A minibinder against Lygus hesperus vacuolar protein-sorting-associated protein 25

A phenylalanine in a loop, just ahead of two consecutive prolines, marked the centre of this site on vacuolar protein-sorting-associated protein 25 from Lygus hesperus. Hydrophobic side chains from nearby helices surrounded it, along with several polar and charged ones. All structures and binding outcomes described here were computed, and none was measured in an experiment.

Target sequence: MEEHTIFTQFPPFYTLQQHPATREKQLSLWKSVVLSYCSERHVTKILLETAPEMDLFYNSQIQRGLARQDISAVLEYIQSQGYGLYSTEDKSVFVITPLQITQIADDIYTWASNFGLLNNVSTLAEICMGEETCRETFHALPEMIIESALRCLESSHRVALFPGTTLHELGVKFLA

Starting binder sequence: MLSEKELRKLIKETVKEYFKGNEEYSEYGDELVNEIFDAMSWAIDDPEDYSIKEYKKWAKLFIKFLLKAIEKKR

This is the structural model for those sequences.
Amino acid sequence: MEEHTIFTQFPPFYTLQQHPATREKQLSLWKSVVLSYCSERHVTKILLETAPEMDLFYNSQIQRGLARQDISAVLEYIQSQGYGLYSTEDKSVFVITPLQITQIADDIYTWASNFGLLNNVSTLAEICMGEETCRETFHALPEMIIESALRCLESSHRVALFPGTTLHELGVKFLA
Amino acid sequence: MLSEKELRKLIKETVKEYFKGNEEYSEYGDELVNEIFDAMSWAIDDPEDYSIKEYKKWAKLFIKFLLKAIEKKR
């Protein structure tokens, strides 16, 4: 987890590369730095308006930081790797998760199968915060991350989703 | 501004200085030089112009980090 934080002491780390291969490598290292930071500090949301001022993206000891444009590139890379989503259409808020969304989806389905919930209806709230999930990896994750994982299961025909009044009340039927 | 050849030479000299000309350089040296170069090559495209002293500082930092990682595996 700490092995990539040394790059934050190296000023060129804050200048995103233009060549595709070196850019991909640099973005992958930024992903590791961001995920480690958020996990250690229990950060689940990054606000684009204030992100350039976060000590994650600005190192005051060397007076270097990522501009907003480059922070967006890092976050879009993280999203492409399945570790986060923008929560708004204007991309003002990014929701980040320590686990890949497809892994979260598999964990939810495995839990439902193990607890005999196939062909039964649950709610997103019960999956996220219910007492029966308190020991699961997905417990207490942001609800939009849980929704995204459920959408993965829906696309592979492992659940059926039923709109509720709110996201909290989204109905989930696990299919055999 | 350093070329790729000048940067690699600087890194190689810094690694040799760290081991004080020790013949054990060949055991770790080429691997360390390559890994440090991969990390530091981003500076070539950076708009900021860095001094030789700054490049040496970062090479030493990366040497310490990489040696810790190697020793941890043992």
């Amino acid at each position: 987890m700490e092995e990539h934080t040394i790059f934050t002491q190296f000023p060129p780390f804050y200048t995103l590369q233009q060549h595709p291969a070196t850019r991909e490598k640099q973005l992958s290292l930024w992903k590791s730095v961001v995920l480690s930071y958020c996990s250690e500090r229990h950060v689940t949301k990054i606000l684009l308006e204030t992100a350039p001022e976060m000590d994650l993206f600005y190192n005051s000891q060397i007076q270097r930081g990522l501009a907003r444009q480059d922070i967006s590139a890092v976050l879009e890379y993280i999203q492409s790797q399945g570790y986060g989503l923008y929560s708004t259409e204007d991309k003002s808020v990014f929701v980040i998760t320590p686990l890949q969304i497809t892994q979260i989806a598999d964990d939810i389905y495995t839990w439902a199968s193990n607890f005999g919930l196939l062909n039964n209806v649950s709610t997103l709230a019960e999956i996220c915060m219910g007492e029966e999930t308190c020991r699961e990896t997905f417990h207490a994750l942001p609800e939009m991350i849980i929704e995204s994982a459920l959408r993965c299961l829906e696309s592979s025909h492992r659940v059926a989703l039923f709109p509720g009044t709110t996201l909290h009340e989204l109905g989930v039927k696990f299919l055999a | 501004m350093l070329s790729e050849k000048e940067l690699r030479k600087l890194i190689k000299e810094t690694v040799k200085e760290y081991f004080k000309g020790n013949e054990e350089y060949s055991e770790y040296g080429d691997e360390l030089v390559n890994e440090i170069f991969d990390a530091m090559s981003w500076a070539i495209d950076d708009p900021e112009d860095y001094s030789i002293k700054e490049y040496k500082k970062w090479a030493k930092l990366f040497i310490k980090f990489l040696l810790k990682a190697i020793e941890k595996k043992r």

That phenylalanine was the target's Phe10. The starting binder faced it and its neighbours with Ala39, Met40, Trp42 and Ala43 from helix 2, and with Trp58, Leu61, Phe62 and Phe65 from helix 3. In the connecting loop, the binder's Asp46 and Tyr50 reached the target's Pro12 and Arg64. Each trial mutated the running best, which at first was the starting design.

Trial 1 made M40W in helix 2, replacing a methionine that rested against the target's Phe10. The variant underperformed the running best in silico and was set aside. It could not be placed reliably on the target, so its contacts were unknown. A rigid indole may have been too bulky for a space that a flexible methionine could fit.

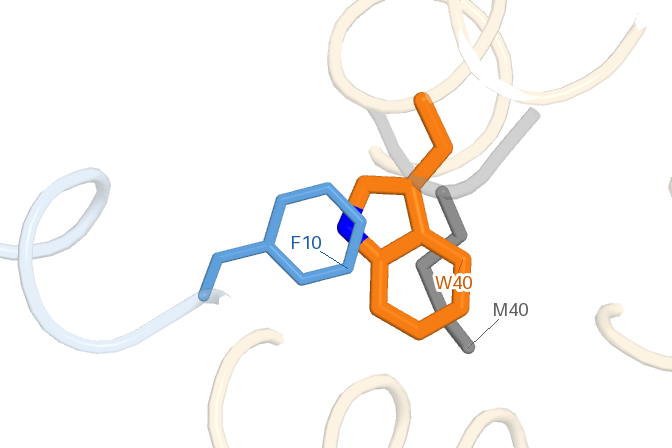
M40W is shown beside the target's Phe10, with the old side chain in gray, the new one in orange and the target in blue. Dashes in these pictures mark polar contacts in a single prediction; the text goes by what most predictions agree on, which may be fewer bonds.

Trial 2 combined W42V+D45N+F62I. In helix 2, Trp42 had lain against the target's Phe7, Phe10, Phe13, Gln17, Gln26 and Leu29, while Asp45 only grazed the target's Gln17 and His19. In helix 3, Phe62 had met the target's Phe7 and Phe10. This combination underperformed in silico and yielded no dependable bound structure. Shrinking two aromatic residues probably removed much of the hydrophobic surface, although no single mutation could be blamed.

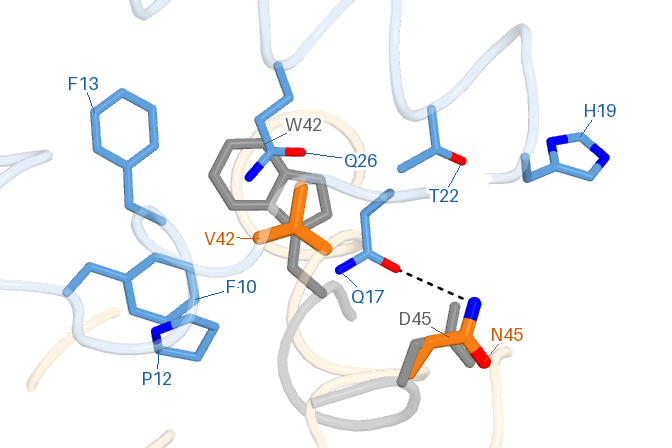
W42V+D45N is shown with the target's Phe10, Pro12, Phe13, Gln17, His19, Thr22 and Gln26.

Trial 3 introduced W58V in helix 3, where the tryptophan covered the target's Phe10 and Pro11. In silico, the starting design outperformed this variant, whose position on the target was uncertain. Flat aromatic rings pack well against both phenylalanine and proline, and a short, branched valine probably could not span the pair.

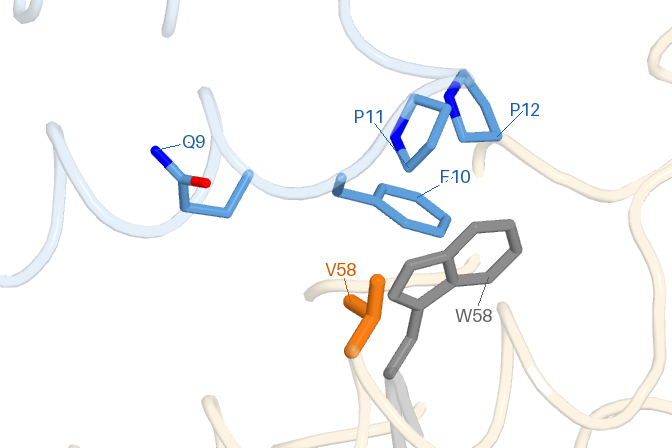
W58V appears next to the target's Gln9, Phe10, Pro11 and Pro12.

Trial 4 tested D46E+F65W. The loop's Asp46 had touched the target's Pro12 and Thr15, with a hydrogen bond to Thr15 and a salt bridge to Arg64. Phe65 of helix 3 had sat against the target's Glu3 and Ile6. The pair performed about level with the running best in silico and was not kept. Glu46 reproduced the aspartate's contacts, and Trp65 added packing on the target's Phe7 and a hydrogen bond to the backbone of Glu3. Meanwhile the binder's Trp42 traded the target's Phe7 for Pro12, and the binder's Tyr50 left the target's Pro11, so gains and losses may have cancelled.

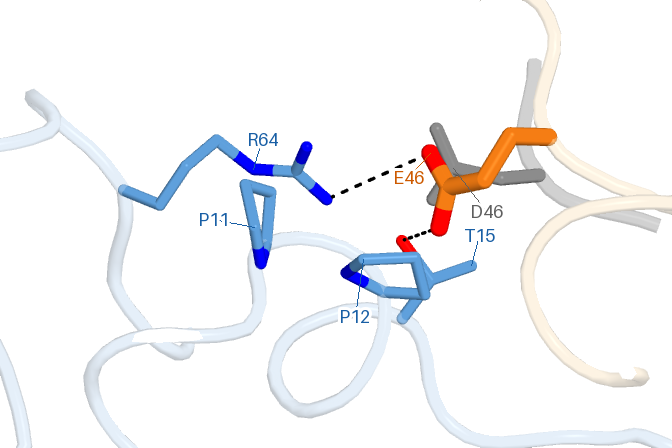
D46E is drawn among the target's Pro11, Pro12, Thr15 and Arg64.

Trial 5 made L61M+I63A in helix 3. Leu61 had leaned on the target's Ile6, and Ile63 had made no lasting contact with the target. The variant outperformed the starting design in silico and became the running best. Met61 kept the target's Ile6 and also reached Gln9, while Ala63 remained out of contact. In helix 2, Trp42 gained the target's Pro12 and Thr22, and Asp38 gained a backbone hydrogen bond with the target's Lys25. In the loop, Asp46 lost its packing on the target's Pro12 and its salt bridge, and Tyr50 lost the target's Pro11. The longer methionine or the smaller alanine might have let the helices settle differently, but their effects were not separated.

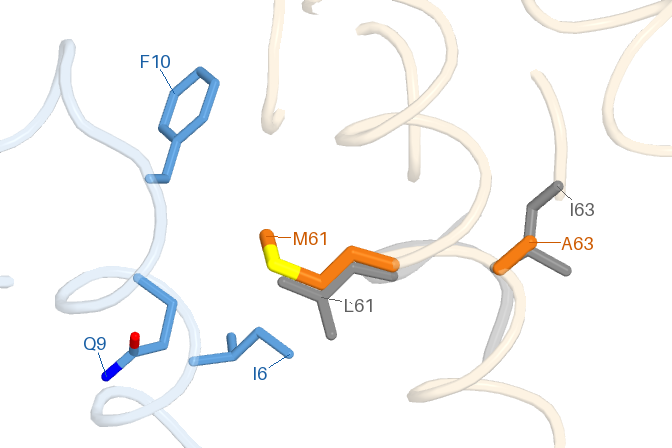
L61M+I63A is shown with the target's Ile6, Gln9 and Phe10.

Trial 6 brought together W42R+D45F+Y50R. The binder's Trp42 by then lay among the target's Phe7, Phe10, Pro12, Phe13, Gln17, Thr22, Lys25, Gln26 and Leu29. Its Asp45 brushed the target's Gln17, and its Tyr50 touched the target's Pro12 and hydrogen-bonded to Arg64. The result underperformed in silico by a wide margin, with no trustworthy placement on the target. One arginine would have put a charge in a largely hydrophobic hollow, and the other would have faced the like charge of the target's Arg64. Either could have been costly, and a contribution from D45F could not be excluded.

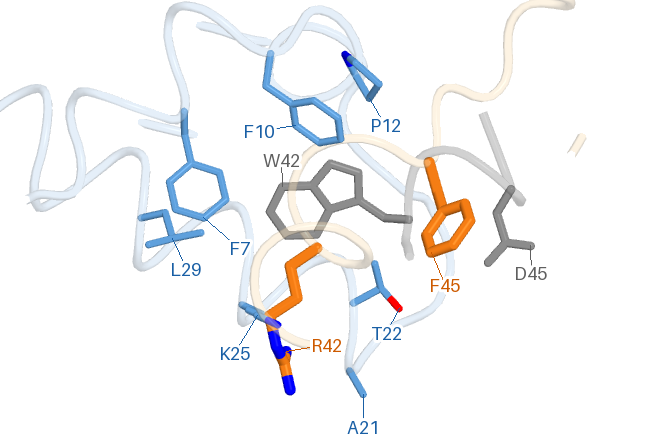
W42R+D45F is laid onto the earlier design's pose, with the target's Phe7, Phe10, Pro12, Ala21, Thr22, Lys25 and Leu29.

In trial 7, M40Q+M61S replaced two binder methionines, the first touching the target's Phe10 and the second its Ile6 and Gln9. The running best far outperformed this variant in silico. No reliable complex emerged. Polar groups are costly to bury against nonpolar surfaces, and serine also has little reach, so the loss plausibly came from poorer hydrophobic packing at one or both positions.

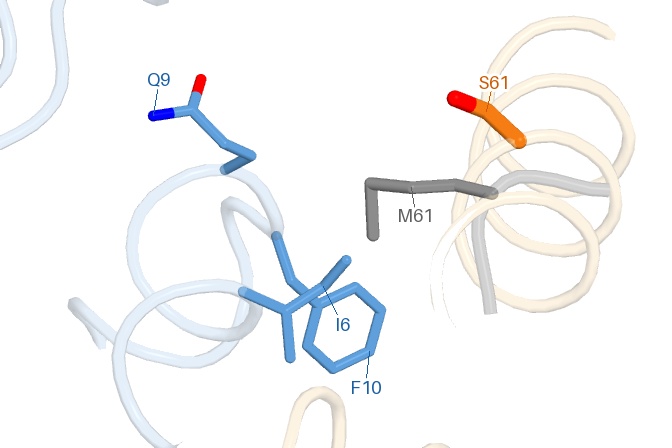
M61S is overlaid on the earlier design's pose near the target's Ile6, Gln9 and Phe10.

Trial 8 made A39I in helix 2, where the alanine touched only the target's Phe7. This single mutation outperformed the running best in silico and was carried forward. Ile39 contacted both Phe7 and Phe10 of the target, suggesting that it filled space a methyl group had left open. The binder's Asp46 recovered the target's Pro12 and the salt bridge to Arg64, and its Asp38 exchanged the backbone hydrogen bond for a salt bridge with the target's Lys25. Its Trp42 gave up the target's Phe7 and Thr22.

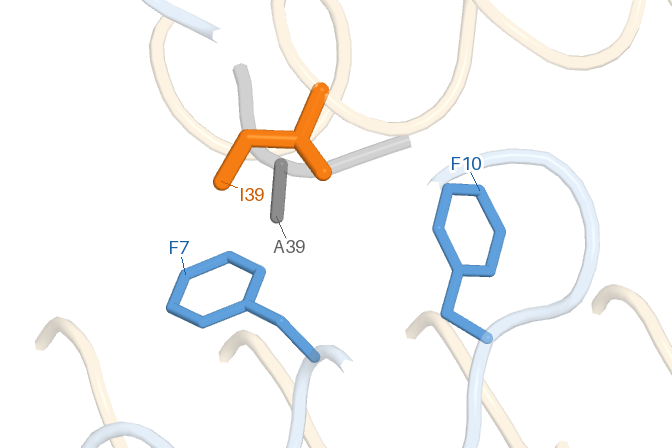
A39I is shown against the target's Phe7 and Phe10.

Trial 9 tested D38E+E48Y+L66Y. Asp38 of helix 2 held the salt bridge with the target's Lys25, the loop's Glu48 skimmed the target's Arg64, and Leu66 of helix 3 had no persistent partner on the target. Together the mutations outperformed the running best in silico, and all three were kept. Glu38 lay against the target's Lys25 without the salt bridge, Tyr48 packed against Arg64, and Tyr66 just reached the target's Phe7. An aromatic ring can pair favorably with an arginine, which offered one explanation, but the gain belonged to the set as a whole.

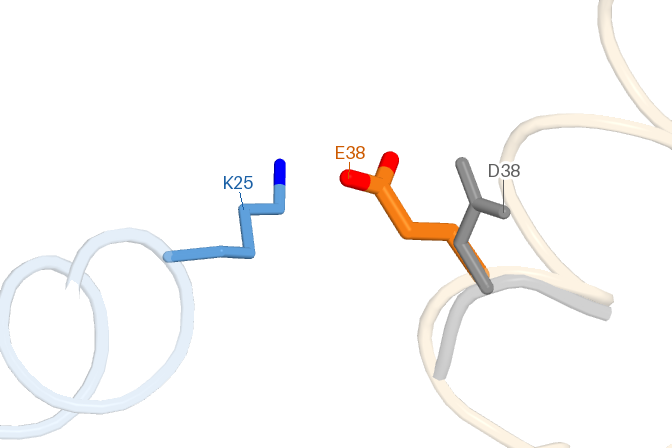
D38E is drawn beside the target's Lys25.

Trial 10 made D45N+W58F. The binder's Asp45 had only faint contact with the target's Gln17, while its Trp58 still covered the target's Phe10 and Pro11. In silico the variant roughly matched the running best, which stayed in place. Phe58 kept both partners of the tryptophan. Asn45 hydrogen-bonded to the target's Gln17, and the binder's Trp42 gained a backbone hydrogen bond with the same residue. However, the binder's Tyr48 slipped off the target's Arg64, and its Phe65 lost a contact it had acquired with the target's Phe7. Set beside W58V, this suggested that an aromatic ring at position 58 mattered more than tryptophan's full size.

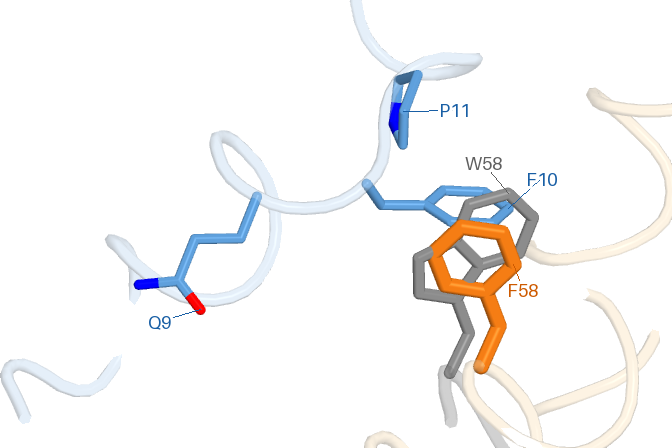
W58F appears with the target's Gln9, Phe10 and Pro11.

Trial 11 introduced W42Q alone, replacing the tryptophan that contacted the target's Phe10, Pro12, Phe13, Gln17, Thr22, Gln26 and Leu29. The glutamine variant underperformed in silico. Gln42 still touched the target's Phe10, Phe13, Gln17 and Gln26, adding a hydrogen bond to Gln26 and a backbone hydrogen bond with Gln17, but it no longer reached Pro12, Thr22 or Leu29. The binder's Glu38 also gained a salt bridge with the target's Lys25. The new polar bonds apparently could not make up for the broad surface of the indole.

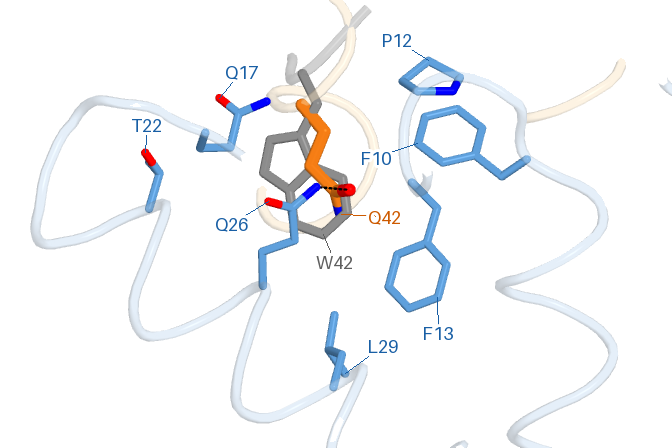
W42Q is shown among the target's Phe10, Pro12, Phe13, Gln17, Thr22, Gln26 and Leu29.

Trial 12 placed A69Q+I70L near the end of helix 3, where neither original residue consistently met the target. The pair neither outperformed nor underperformed the running best to any clear degree in silico, and it was dropped. Gln69 made glancing contact with the target's Glu3, and Leu70 stayed off the interface, so both were probably too peripheral to matter much.

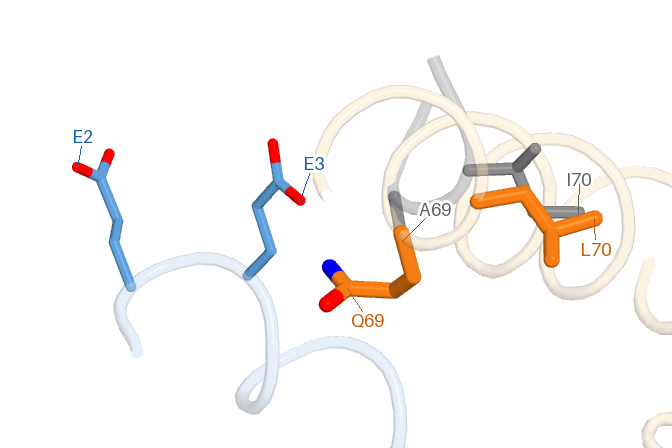
A69Q+I70L is drawn with the target's Glu2 and Glu3.

Trial 13 combined D45N+W58F+I70L, changing the aspartate that grazed the target's Gln17, the tryptophan over its Phe10 and Pro11, and an isoleucine outside the interface. The outcome in silico was about even, leaving the running best unchanged. As in trial 10, Asn45 hydrogen-bonded to the target's Gln17 and Phe58 kept the tryptophan's partners, while the binder's Tyr48 and Phe65 lost the target's Arg64 and Phe7, respectively. The binder's Ile39 additionally reached the target's Leu29. Leu70 found no regular partner and appeared to add little.

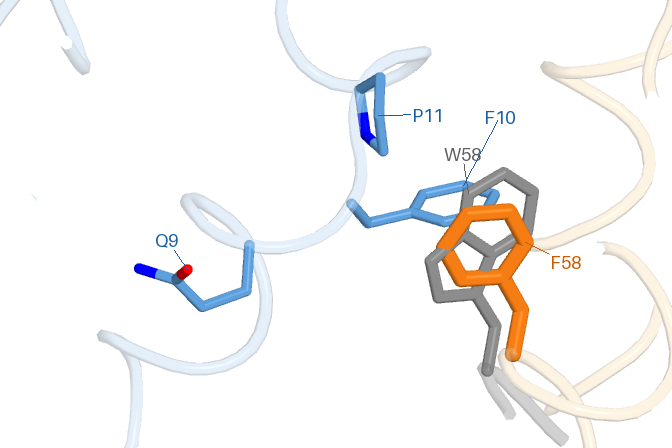
W58F is shown alongside the target's Gln9, Phe10 and Pro11.

Trial 14 made M40P+D46E. Met40 of helix 2 had rested on the target's Phe10, and the loop's Asp46 had engaged the target's Pro12, Thr15 and Arg64. The variant underperformed heavily in silico. Glu46 preserved the aspartate's interactions, but Pro40 scarcely reached Phe10, and the binder's Trp42 lost the target's Pro12, Phe13 and Leu29. A salt bridge formed between the binder's Glu38 and the target's Lys25. Proline lacks the backbone hydrogen that a helix needs and may have distorted helix 2. It was the likelier cause, since D46E had been tolerated in trial 4, though neither mutation was tested alone.

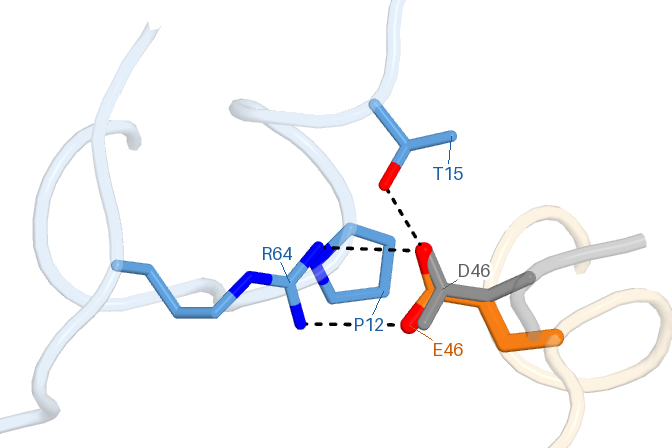
D46E appears beside the target's Pro12, Thr15 and Arg64.

Trial 15 tested I52V+A69Q at two helix 3 positions that lacked sustained contact with the target. It performed on a par with the running best in silico and was not adopted. Val52 stayed clear of the target, while Gln69 hydrogen-bonded to the target's Glu3. Such a bond at the edge of a site competes with water, which may explain why it brought no evident gain.

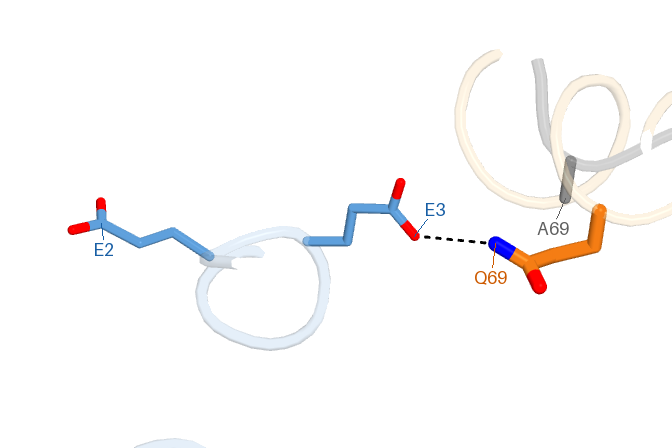
A69Q is shown near the target's Glu2 and Glu3.

The overall best was the design from trial 9, carrying D38E+A39I+E48Y+L61M+I63A+L66Y. It far outperformed the starting design in silico, and its interface was predicted with confidence.

Final binder sequence: MLSEKELRKLIKETVKEYFKGNEEYSEYGDELVNEIFEIMSWAIDDPYDYSIKEYKKWAKMFAKFYLKAIEKKR

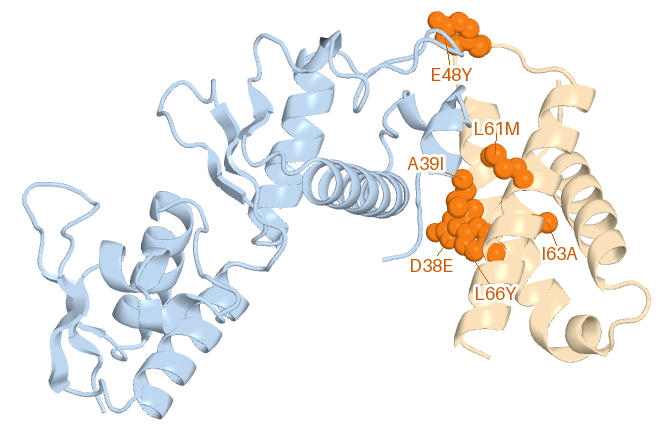
The whole final complex is shown with the target in pale blue, the binder in pale orange and the side chains that differ from the start as orange spheres.

The predictions favored a broad hydrophobic face over the target's Ile6, Phe7, Phe10, Pro11 and Pro12. On the binder's helix 2, this meant tryptophan at position 42, reaching as far as the target's Phe13 and Leu29, isoleucine in preference to alanine at 39, and methionine at 40. On helix 3, it meant aromatic residues at 58, 62 and 65, with phenylalanine at 58 and tryptophan at 65 each tolerated in combination with other mutations. Methionine at 61 was favored together with alanine at 63.

Around that core, the best predicted design kept an acid at position 46 for the target's Thr15 and Arg64, with aspartate and glutamate making the same contacts. It also set tyrosines at 48 and 50 beside Arg64 and glutamates at 35 and 38 beside the target's Lys25, with Glu35 supplying the salt bridge. The predictions disfavored variants with a small, polar or charged residue at 42, valine at 58, or tryptophan, glutamine or proline at 40, although several of these were seen only in combination. Extra hydrogen bonds to the target's Glu3 or Gln17 came with no clear predicted benefit, and trading hydrophobic coverage for polar bonds at position 42 was predicted to be a loss.